Client: The site I'm interested in centres on a glycine in an exposed strand, where the lack of a side chain leaves the backbone open to a partner. The target is a DUF469 domain-containing protein from Piscirickettsiaceae, and the binder is a nanobody, numbered sequentially along its chain.

The target sequence is: MSIEQTTQRNRRLRKKLFVGEFTVHVFEVTLQLKEMSLESFEQFVDEFIDVIEENHLILGGSGDGTRQFRGIVASEKRYASATEEDRKTIEAWLKKQPQCDEATVGELVDMNDVF

The starting nanobody is: EVQLVESGGGLVQAGDSLRLSCTASGRTSSIFVMAWFRQAPGKEREFVSVIWKPVGFTDYADSVRGRFSISADSAKNTVYLQMNSLKPEDTAVYYCAVILGKHSVMFNREGEYDHWGQGTQVTVSS

This is the structural model for those sequences.
Amino acid sequence: MSIEQTTQRNRRLRKKLFVGEFTVHVFEVTLQLKEMSLESFEQFVDEFIDVIEENHLILGGSGDGTRQFRGIVASEKRYASATEEDRKTIEAWLKKQPQCDEATVGELVDMNDVF
Amino acid sequence: EVQLVESGGGLVQAGDSLRLSCTASGRTSSIFVMAWFRQAPGKEREFVSVIWKPVGFTDYADSVRGRFSISADSAKNTVYLQMNSLKPEDTAVYYCAVILGKHSVMFNREGEYDHWGQGTQVTVSS
Repeated sequence: MSIEQTTQRNRRLRKKLFVGEFTVHVFEVTLQLKEMSLESFEQFVDEFIDVIEENHLILGGSGDGTRQFRGIVASEKRYASATEEDRKTIEAWLKKQPQCDEATVGELVDMNDVF
Repeated sequence: EVQLVESGGGLVQAGDSLRLSCTASGRTSSIFVMAWFRQAPGKEREFVSVIWKPVGFTDYADSVRGRFSISADSAKNTVYLQMNSLKPEDTAVYYCAVILGKHSVMFNREGEYDHWGQGTQVTVSS
């Protein structure tokens, strides 16, 4: 097995595990939401997802049944990280929303360290 | 267009372990969320566990946290539920479900899920 073949296998493994040059950073979002109708909630979610998509991000999360939402925001590109600019953009947008009693946007963290 | 097949259910005794599998087939490239729900006799179907594949985010119902573990093999389009320290109250039909969209804000709500499997029975005797 050549040195080039060994290096390619090590790179493929780093890519599979999201480490080294393939390290991906994400950030957490925690919201306390006002009580609202299902229709109003769906509209808020649509607007939030629009902002997420406008910034080339993806959003995943869930509520706990008490109007708390916790989610993770990541880049839409598989091996790209969310950035500080992304964090600030999402934080600024969330803090302007009347539906949010509180919005907390976490620091950038290695995807592998979040869970 | 997406089909889900669960397997691994059975009859076990309290304290035992069991591993469920769910394999997706068909147009699986849009599957971003895979989850387990369960329904005990006479009860509503309830959330058990979820994995959001883009970042490997996992979550669990409080009743199973610390005992159950979800994992995924993306190459096989398969999700697993490792169930340890089983109790009689874990007796239920376990369903695999998926969300096809990149975003989801209510992983624990069954109404968000686009496709469901037929279920696999888990029975835990005392």

Consultant: That glycine is the target's G61. In the starting model, the nanobody's CDR3 runs along it backbone to backbone, while CDR2 covers nearby hydrophobic residues, including the target's I58, I72, M111 and F115. All structures here, and all verdicts on whether binding rises, falls or holds, are computed rather than measured. Each variant is compared with the running best, initially the starting nanobody.

Client: What does S104P do in CDR3?

Consultant: It is predicted to be neutral, so it is not kept. The serine makes backbone hydrogen bonds with the target's L59 and G61. Proline, which has no backbone NH, loses the L59 bond but keeps the one to G61 and rests against the target's G60, apparently an even trade.

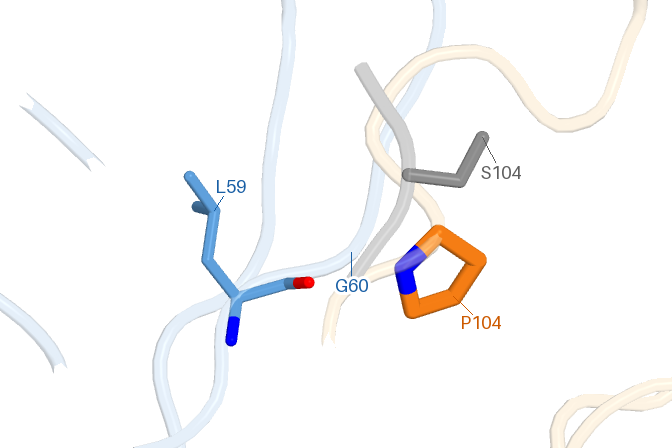
S104P beside the target's L59 and G60, with the old side chain gray, the new one orange and target residues blue. In every panel, a dashed line is a polar contact in that particular model; the discussion ignores those that don't recur across predictions.

Client: And T58P, in CDR2?

Consultant: This edit is also predicted to be neutral and is left out. Threonine only grazes the target's F115. Proline sits against that ring more fully, with no evident benefit.

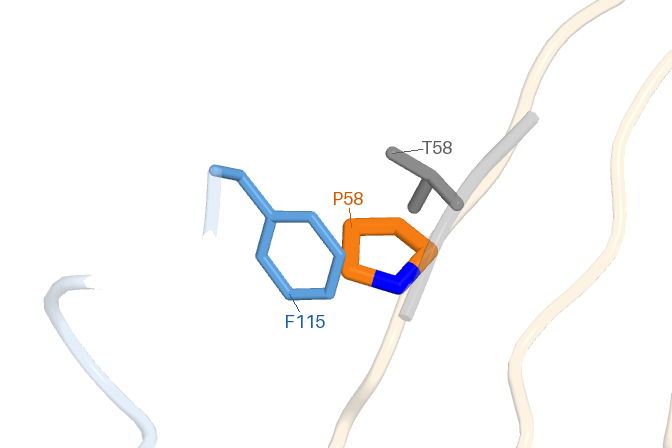
T58P near the target's F115.

Client: How about R109K in CDR3?

Consultant: Binding is predicted to be unchanged, and the running best stays. Neither arginine nor lysine holds a lasting contact with the target, and the positive charge is conserved.

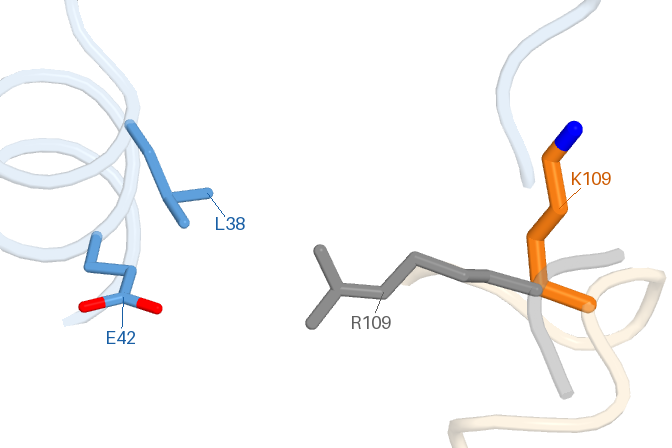
R109K with the target's L38 and E42.

Client: What about V55P in CDR2 together with F107A in CDR3?

Consultant: The pair is predicted to bind worse and is dropped. Valine touches the target's M111 and F115, whereas proline reaches only M111. Alanine keeps the backbone bond to the target's G61 but gives up the ring's contact with G60 and G61. The nanobody's W52 also slips off the target's I58, L59 and I72. Lost hydrophobic contact may be the cost, though neither edit can be singled out.

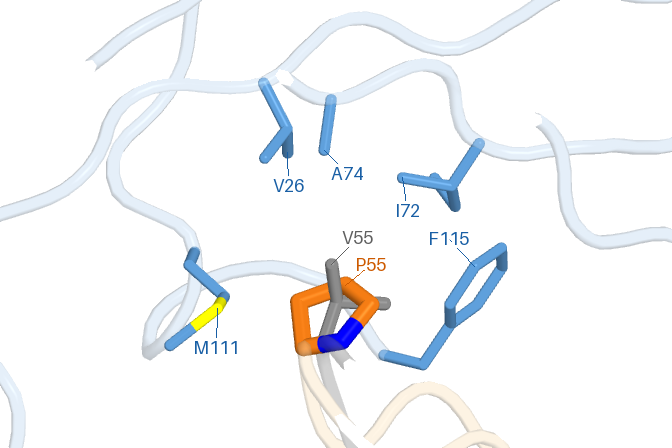
V55P among the target's I72, M111 and F115.

Client: And F107N alone?

Consultant: That variant is predicted to bind better and becomes the running best. Where phenylalanine lies over the target's G60 and G61, asparagine hydrogen-bonds to the G61 backbone and touches S62. The nanobody's M106 loses its backbone bond to G61, but its F57 gains contact with G61 and S62, and its D59 bonds to S62. A small amide probably suits this exposed backbone better than a ring does.

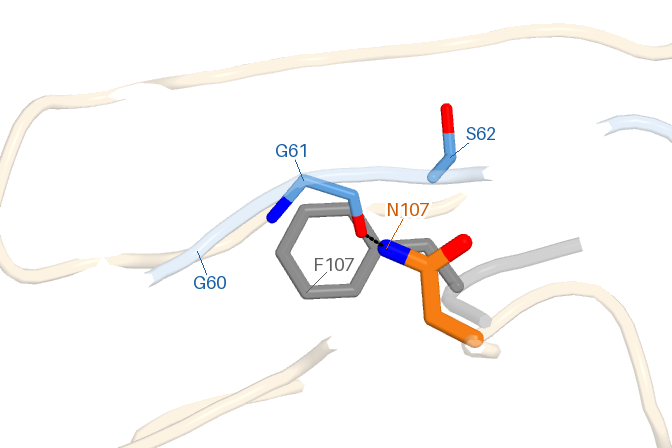
F107N against the target's G60, G61 and S62.

Client: What happens with F57I in CDR2?

Consultant: It is predicted to be strongly deleterious, so phenylalanine stays. The ring spans the target's G61, S62, R70 and F115, and with isoleucine no reliable binding arrangement emerges. Hydrophobicity alone seems insufficient; a broad, flat side chain may be needed.

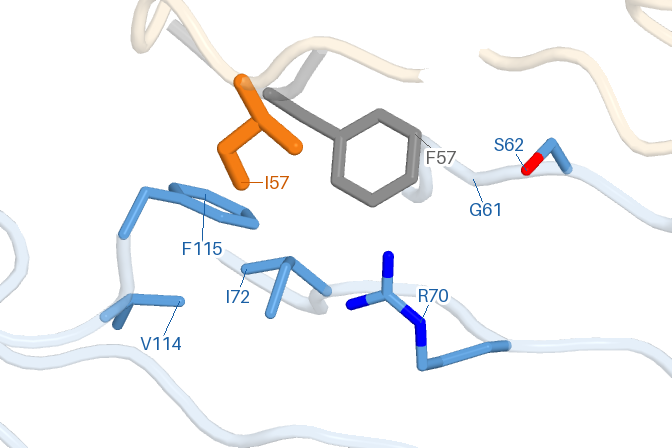
F57I laid onto the earlier design's pose, near the target's G61, S62, R70 and F115.

Client: Suppose W52Y and F57A are combined in CDR2?

Consultant: The variant is predicted to bind far worse and is discarded. The tryptophan covers the target's I58, L59 and G60, next to the patch under the nanobody's F57. With one ring shrunk and the other removed, the complex cannot be modelled with confidence. Lost surface is a plausible cause, but the share due to W52Y is unknown.

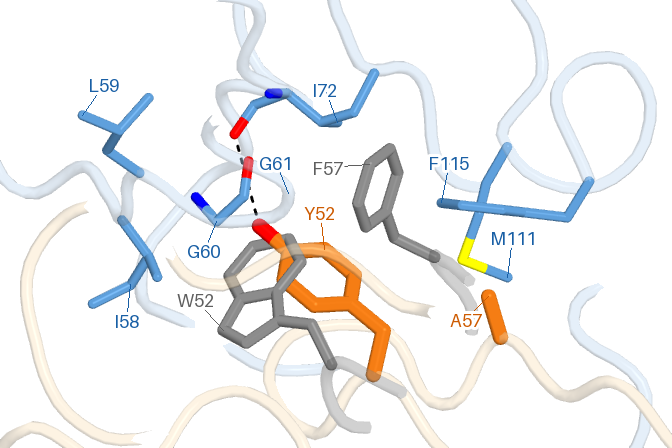
W52Y and F57A near the target's I58, L59, G60 and F115.

Client: How does F57R fare?

Consultant: It is predicted to be strongly deleterious and is not adopted. The ring's contacts go, and no trustworthy pose takes their place. Arginine would bring a flexible positive charge near the target's R70, which may add repulsion to the loss of aromatic surface.

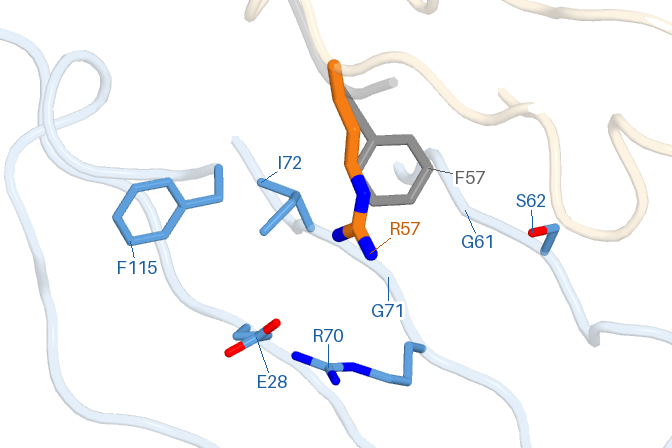
F57R near the target's E28, R70, I72 and F115.

Client: What of W52Q with N107S?

Consultant: Together they are predicted to bind far worse, leaving the running best as it is. Glutamine offers less cover for the target's I58, L59 and G60, and serine may be too short to reproduce asparagine's bond to the target's G61. The variant's placement is too uncertain to say which matters more.

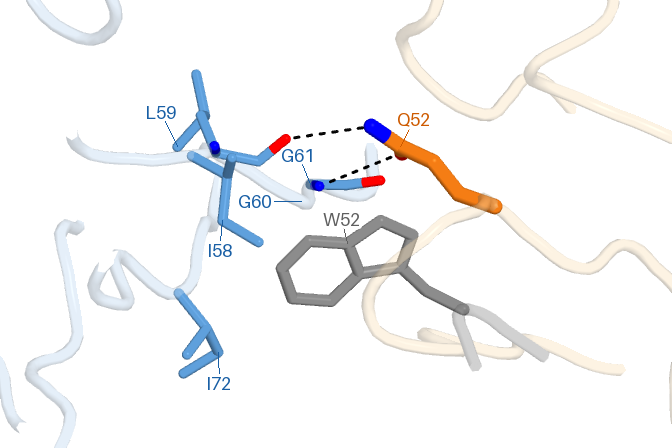
W52Q beside the target's I58, L59 and G60.

Client: And S104K with N108F, both in CDR3?

Consultant: This combination is predicted to be strongly deleterious and is set aside. Serine pairs with the backbone of the target's L59 and G61, and asparagine bonds to that of G63. The variant has no dependable pose. Bulky side chains might crowd the pairing, and phenylalanine cannot replace the amide's hydrogen bond, but the effects are not separable.

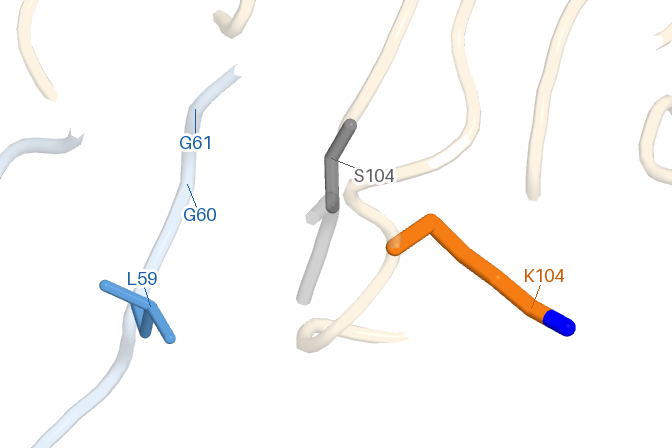
S104K beside the target's L59, G60 and G61.

Client: What does K102Y do in CDR3?

Consultant: It is predicted to be beneficial and is carried forward. Lysine touches only the target's I58. Tyrosine keeps that contact, extends to E76 and R78, and hydrogen-bonds to the S75 backbone. A neutral ring probably makes a better neighbour for arginine than lysine does. The pose also shifts: the nanobody's W52 and P54 leave I58, P54 meets the target's F18 and M111, and the nanobody's D59 forms a salt bridge with the target's R70. The gain may partly reflect this reseating.

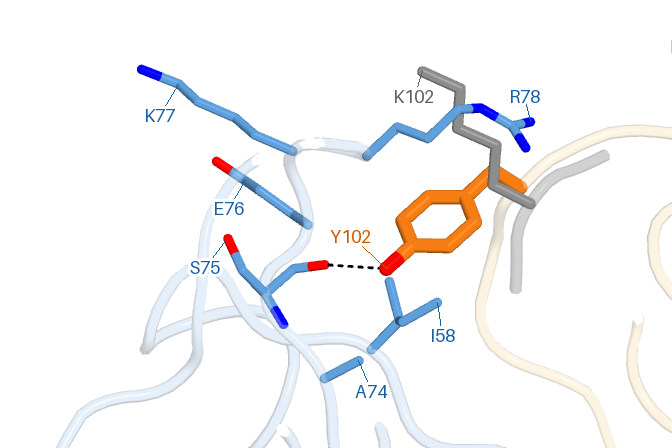
K102Y with the target's I58, S75, E76 and R78, the old binder laid onto the new pose.

Client: How about F32Y in CDR1?

Consultant: That variant is predicted to bind worse, so F32 remains. Phenylalanine rests on the target's I58, while tyrosine leaves it to contact and hydrogen-bond with R78. Meanwhile the nanobody's P54 loses the target's M111, and its N107 loses a bond to the target's S62. The new hydrogen bond apparently fails to repay those losses.

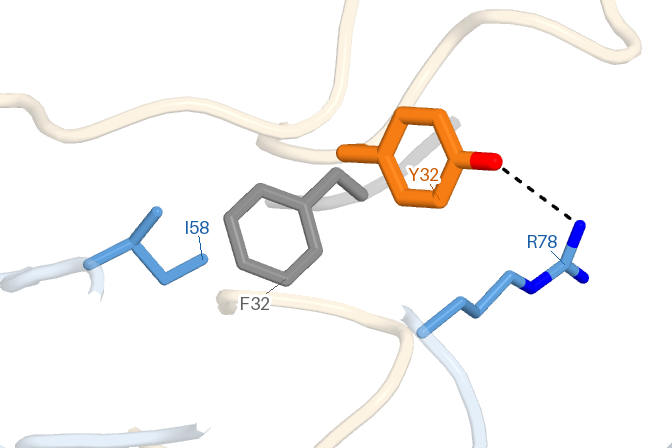
F32Y with the target's I58 and R78.

Client: What about P54D plus F57Y in CDR2?

Consultant: The pair is predicted to bind better and joins the running best. Aspartate keeps proline's contact with the target's F18, gives up M111 and forms a salt bridge with R78. Tyrosine stays on the target's I72 but loses phenylalanine's contacts with R70 and V114. The nanobody's R109 also loses a salt bridge to the target's D46. Pairing with R78 while retaining a ring at 57 is a reasonable explanation, though neither edit is isolated.

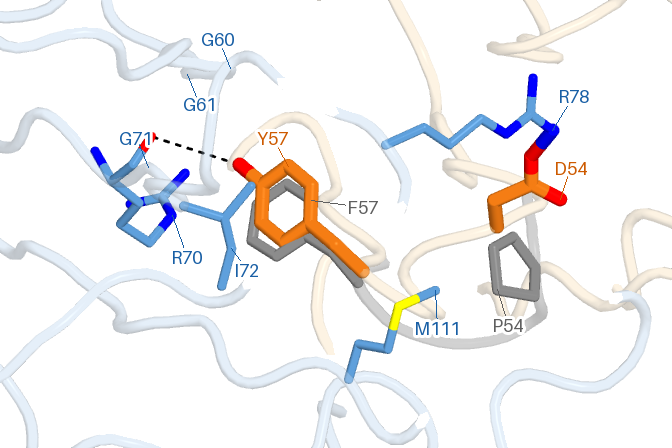
F57Y and P54D near the target's R70, I72, R78 and M111.

Client: And S104T?

Consultant: It is predicted to be neutral, and serine stays. In the present pose, serine touches the target's I49 and L59 and hydrogen-bonds to E53 and the L59 backbone. Threonine also has a hydroxyl and preserves all of this, although the nanobody's M106 loses contact with the target's F41 and S62.

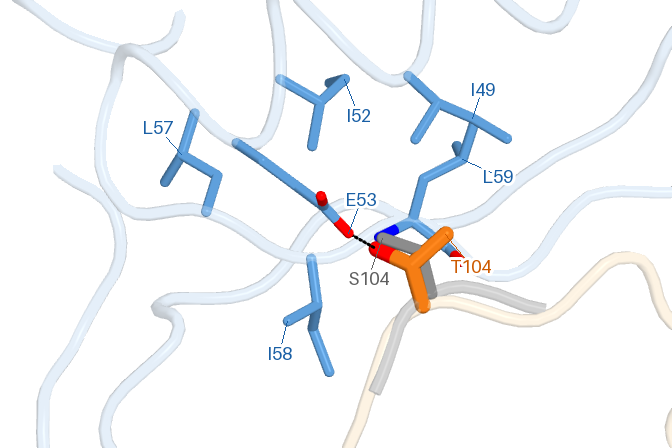
S104T among the target's I49, E53 and L59.

Client: What comes of N108M?

Consultant: Binding is predicted to be about the same, so the edit is not kept. Methionine exchanges the hydrogen bond to the target's G63 backbone for contact with S62 and G63. The nanobody's R109 regains its salt bridge, while its W52 and M106 lose the target's I72 and F41, respectively. The changes seem to cancel.

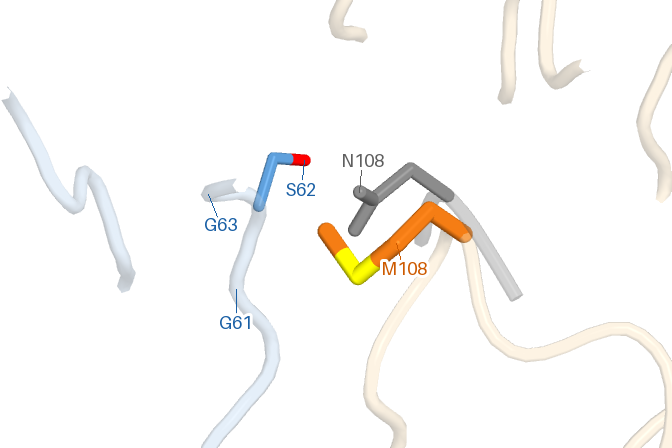
N108M beside the target's S62 and G63.

Client: How do Y57D and S104G fare together?

Consultant: They are predicted to be strongly deleterious and are dropped. Aspartate removes the ring lying on the target's I72, and glycine removes the hydroxyl serving the target's E53 and L59. No convincing complex results, and either loss could be responsible.

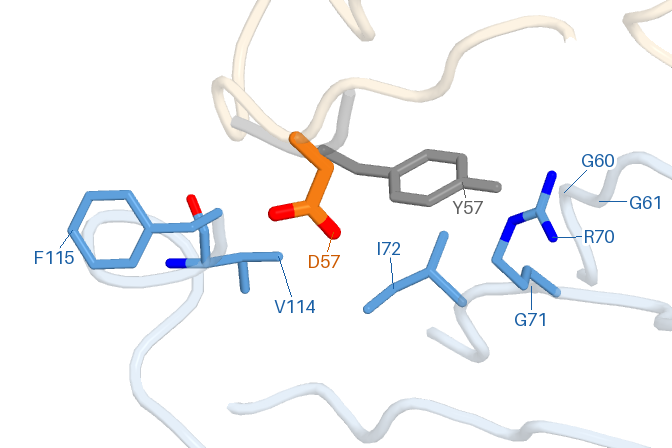
Y57D laid onto the earlier design's pose, near the target's R70, I72 and F115.

Client: What does S104P do on the current running best?

Consultant: Here it is predicted to bind far worse, so serine is retained. Proline touches the target's I49, E53 and I58 but loses the hydrogen bonds to E53 and L59. When this edit is neutral, in the starting design, the serine bonds through its backbone and proline keeps part of that pairing. The shifted pose appears to rely on the hydroxyl, which proline cannot supply.

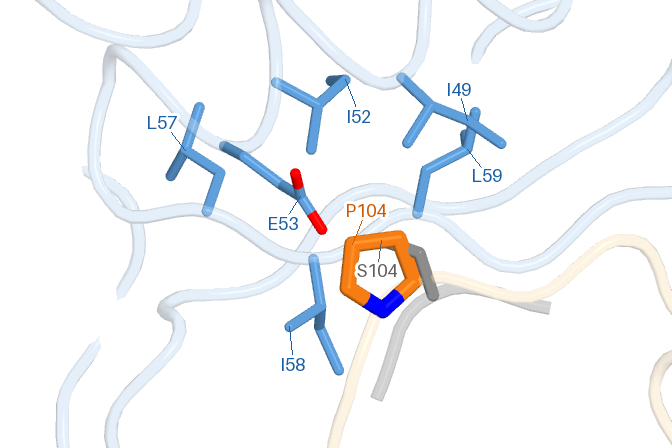
S104P among the target's I49, E53, I58 and L59.

Client: And K53L in CDR2 with R109M in CDR3?

Consultant: This variant is predicted to bind better and becomes the running best. Neither lysine nor leucine at 53 contacts the target steadily. Arginine at 109 only brushes the target's E42, V45 and D46, and methionine is just as loose against F41 and G63. The nanobody's N107 gains contact and a hydrogen bond with the target's G60 backbone. The effect may be indirect, since the edited residues' own contacts don't explain it.

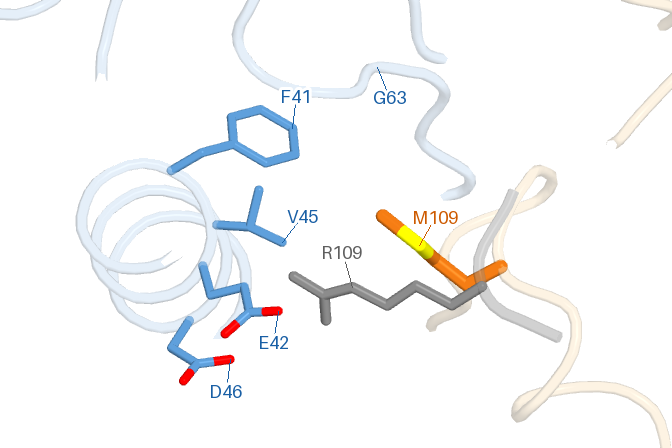
R109M near the target's F41, E42, D46 and G63.

Client: Which design is best overall?

Consultant: The one carrying K53L, P54D, F57Y, K102Y, F107N and R109M. It is predicted to bind far better than the starting nanobody, with a confidently modelled interface.

Its sequence is: EVQLVESGGGLVQAGDSLRLSCTASGRTSSIFVMAWFRQAPGKEREFVSVIWLDVGYTDYADSVRGRFSISADSAKNTVYLQMNSLKPEDTAVYYCAVILGYHSVMNNMEGEYDHWGQGTQVTVSS

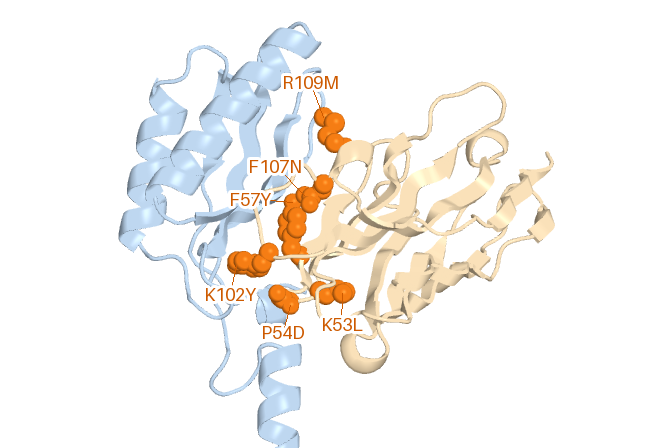
The final complex, with the target pale blue, the binder pale orange and side chains that differ from the start as orange spheres.

Client: So what does this target want from a binder?

Consultant: The predictions favor a CDR3 that hydrogen-bonds along the target's backbone from L59 to G63. The nanobody's V105 pairs with that strand, M106 covers the target's F41, V45 and F69, and asparagine is preferred to phenylalanine at 107. In the final pose, position 104 suits serine or threonine, whose hydroxyl can reach the target's E53. Position 108 accepts asparagine or methionine.

They also favor aromatic cover beside the strand: phenylalanine or tyrosine at 57 near the target's I72, and tyrosine at 102 between the target's I58 and R78. W52 looks worth keeping, though it is only ever replaced alongside another edit. Acidic residues complement the target's arginines, with the nanobody's D54 meeting R78 and its D59 and D62 meeting R70.

The predictions disfavor non-aromatic residues at 57, tyrosine at 32, and proline at 104 once that position's hydroxyl is engaged.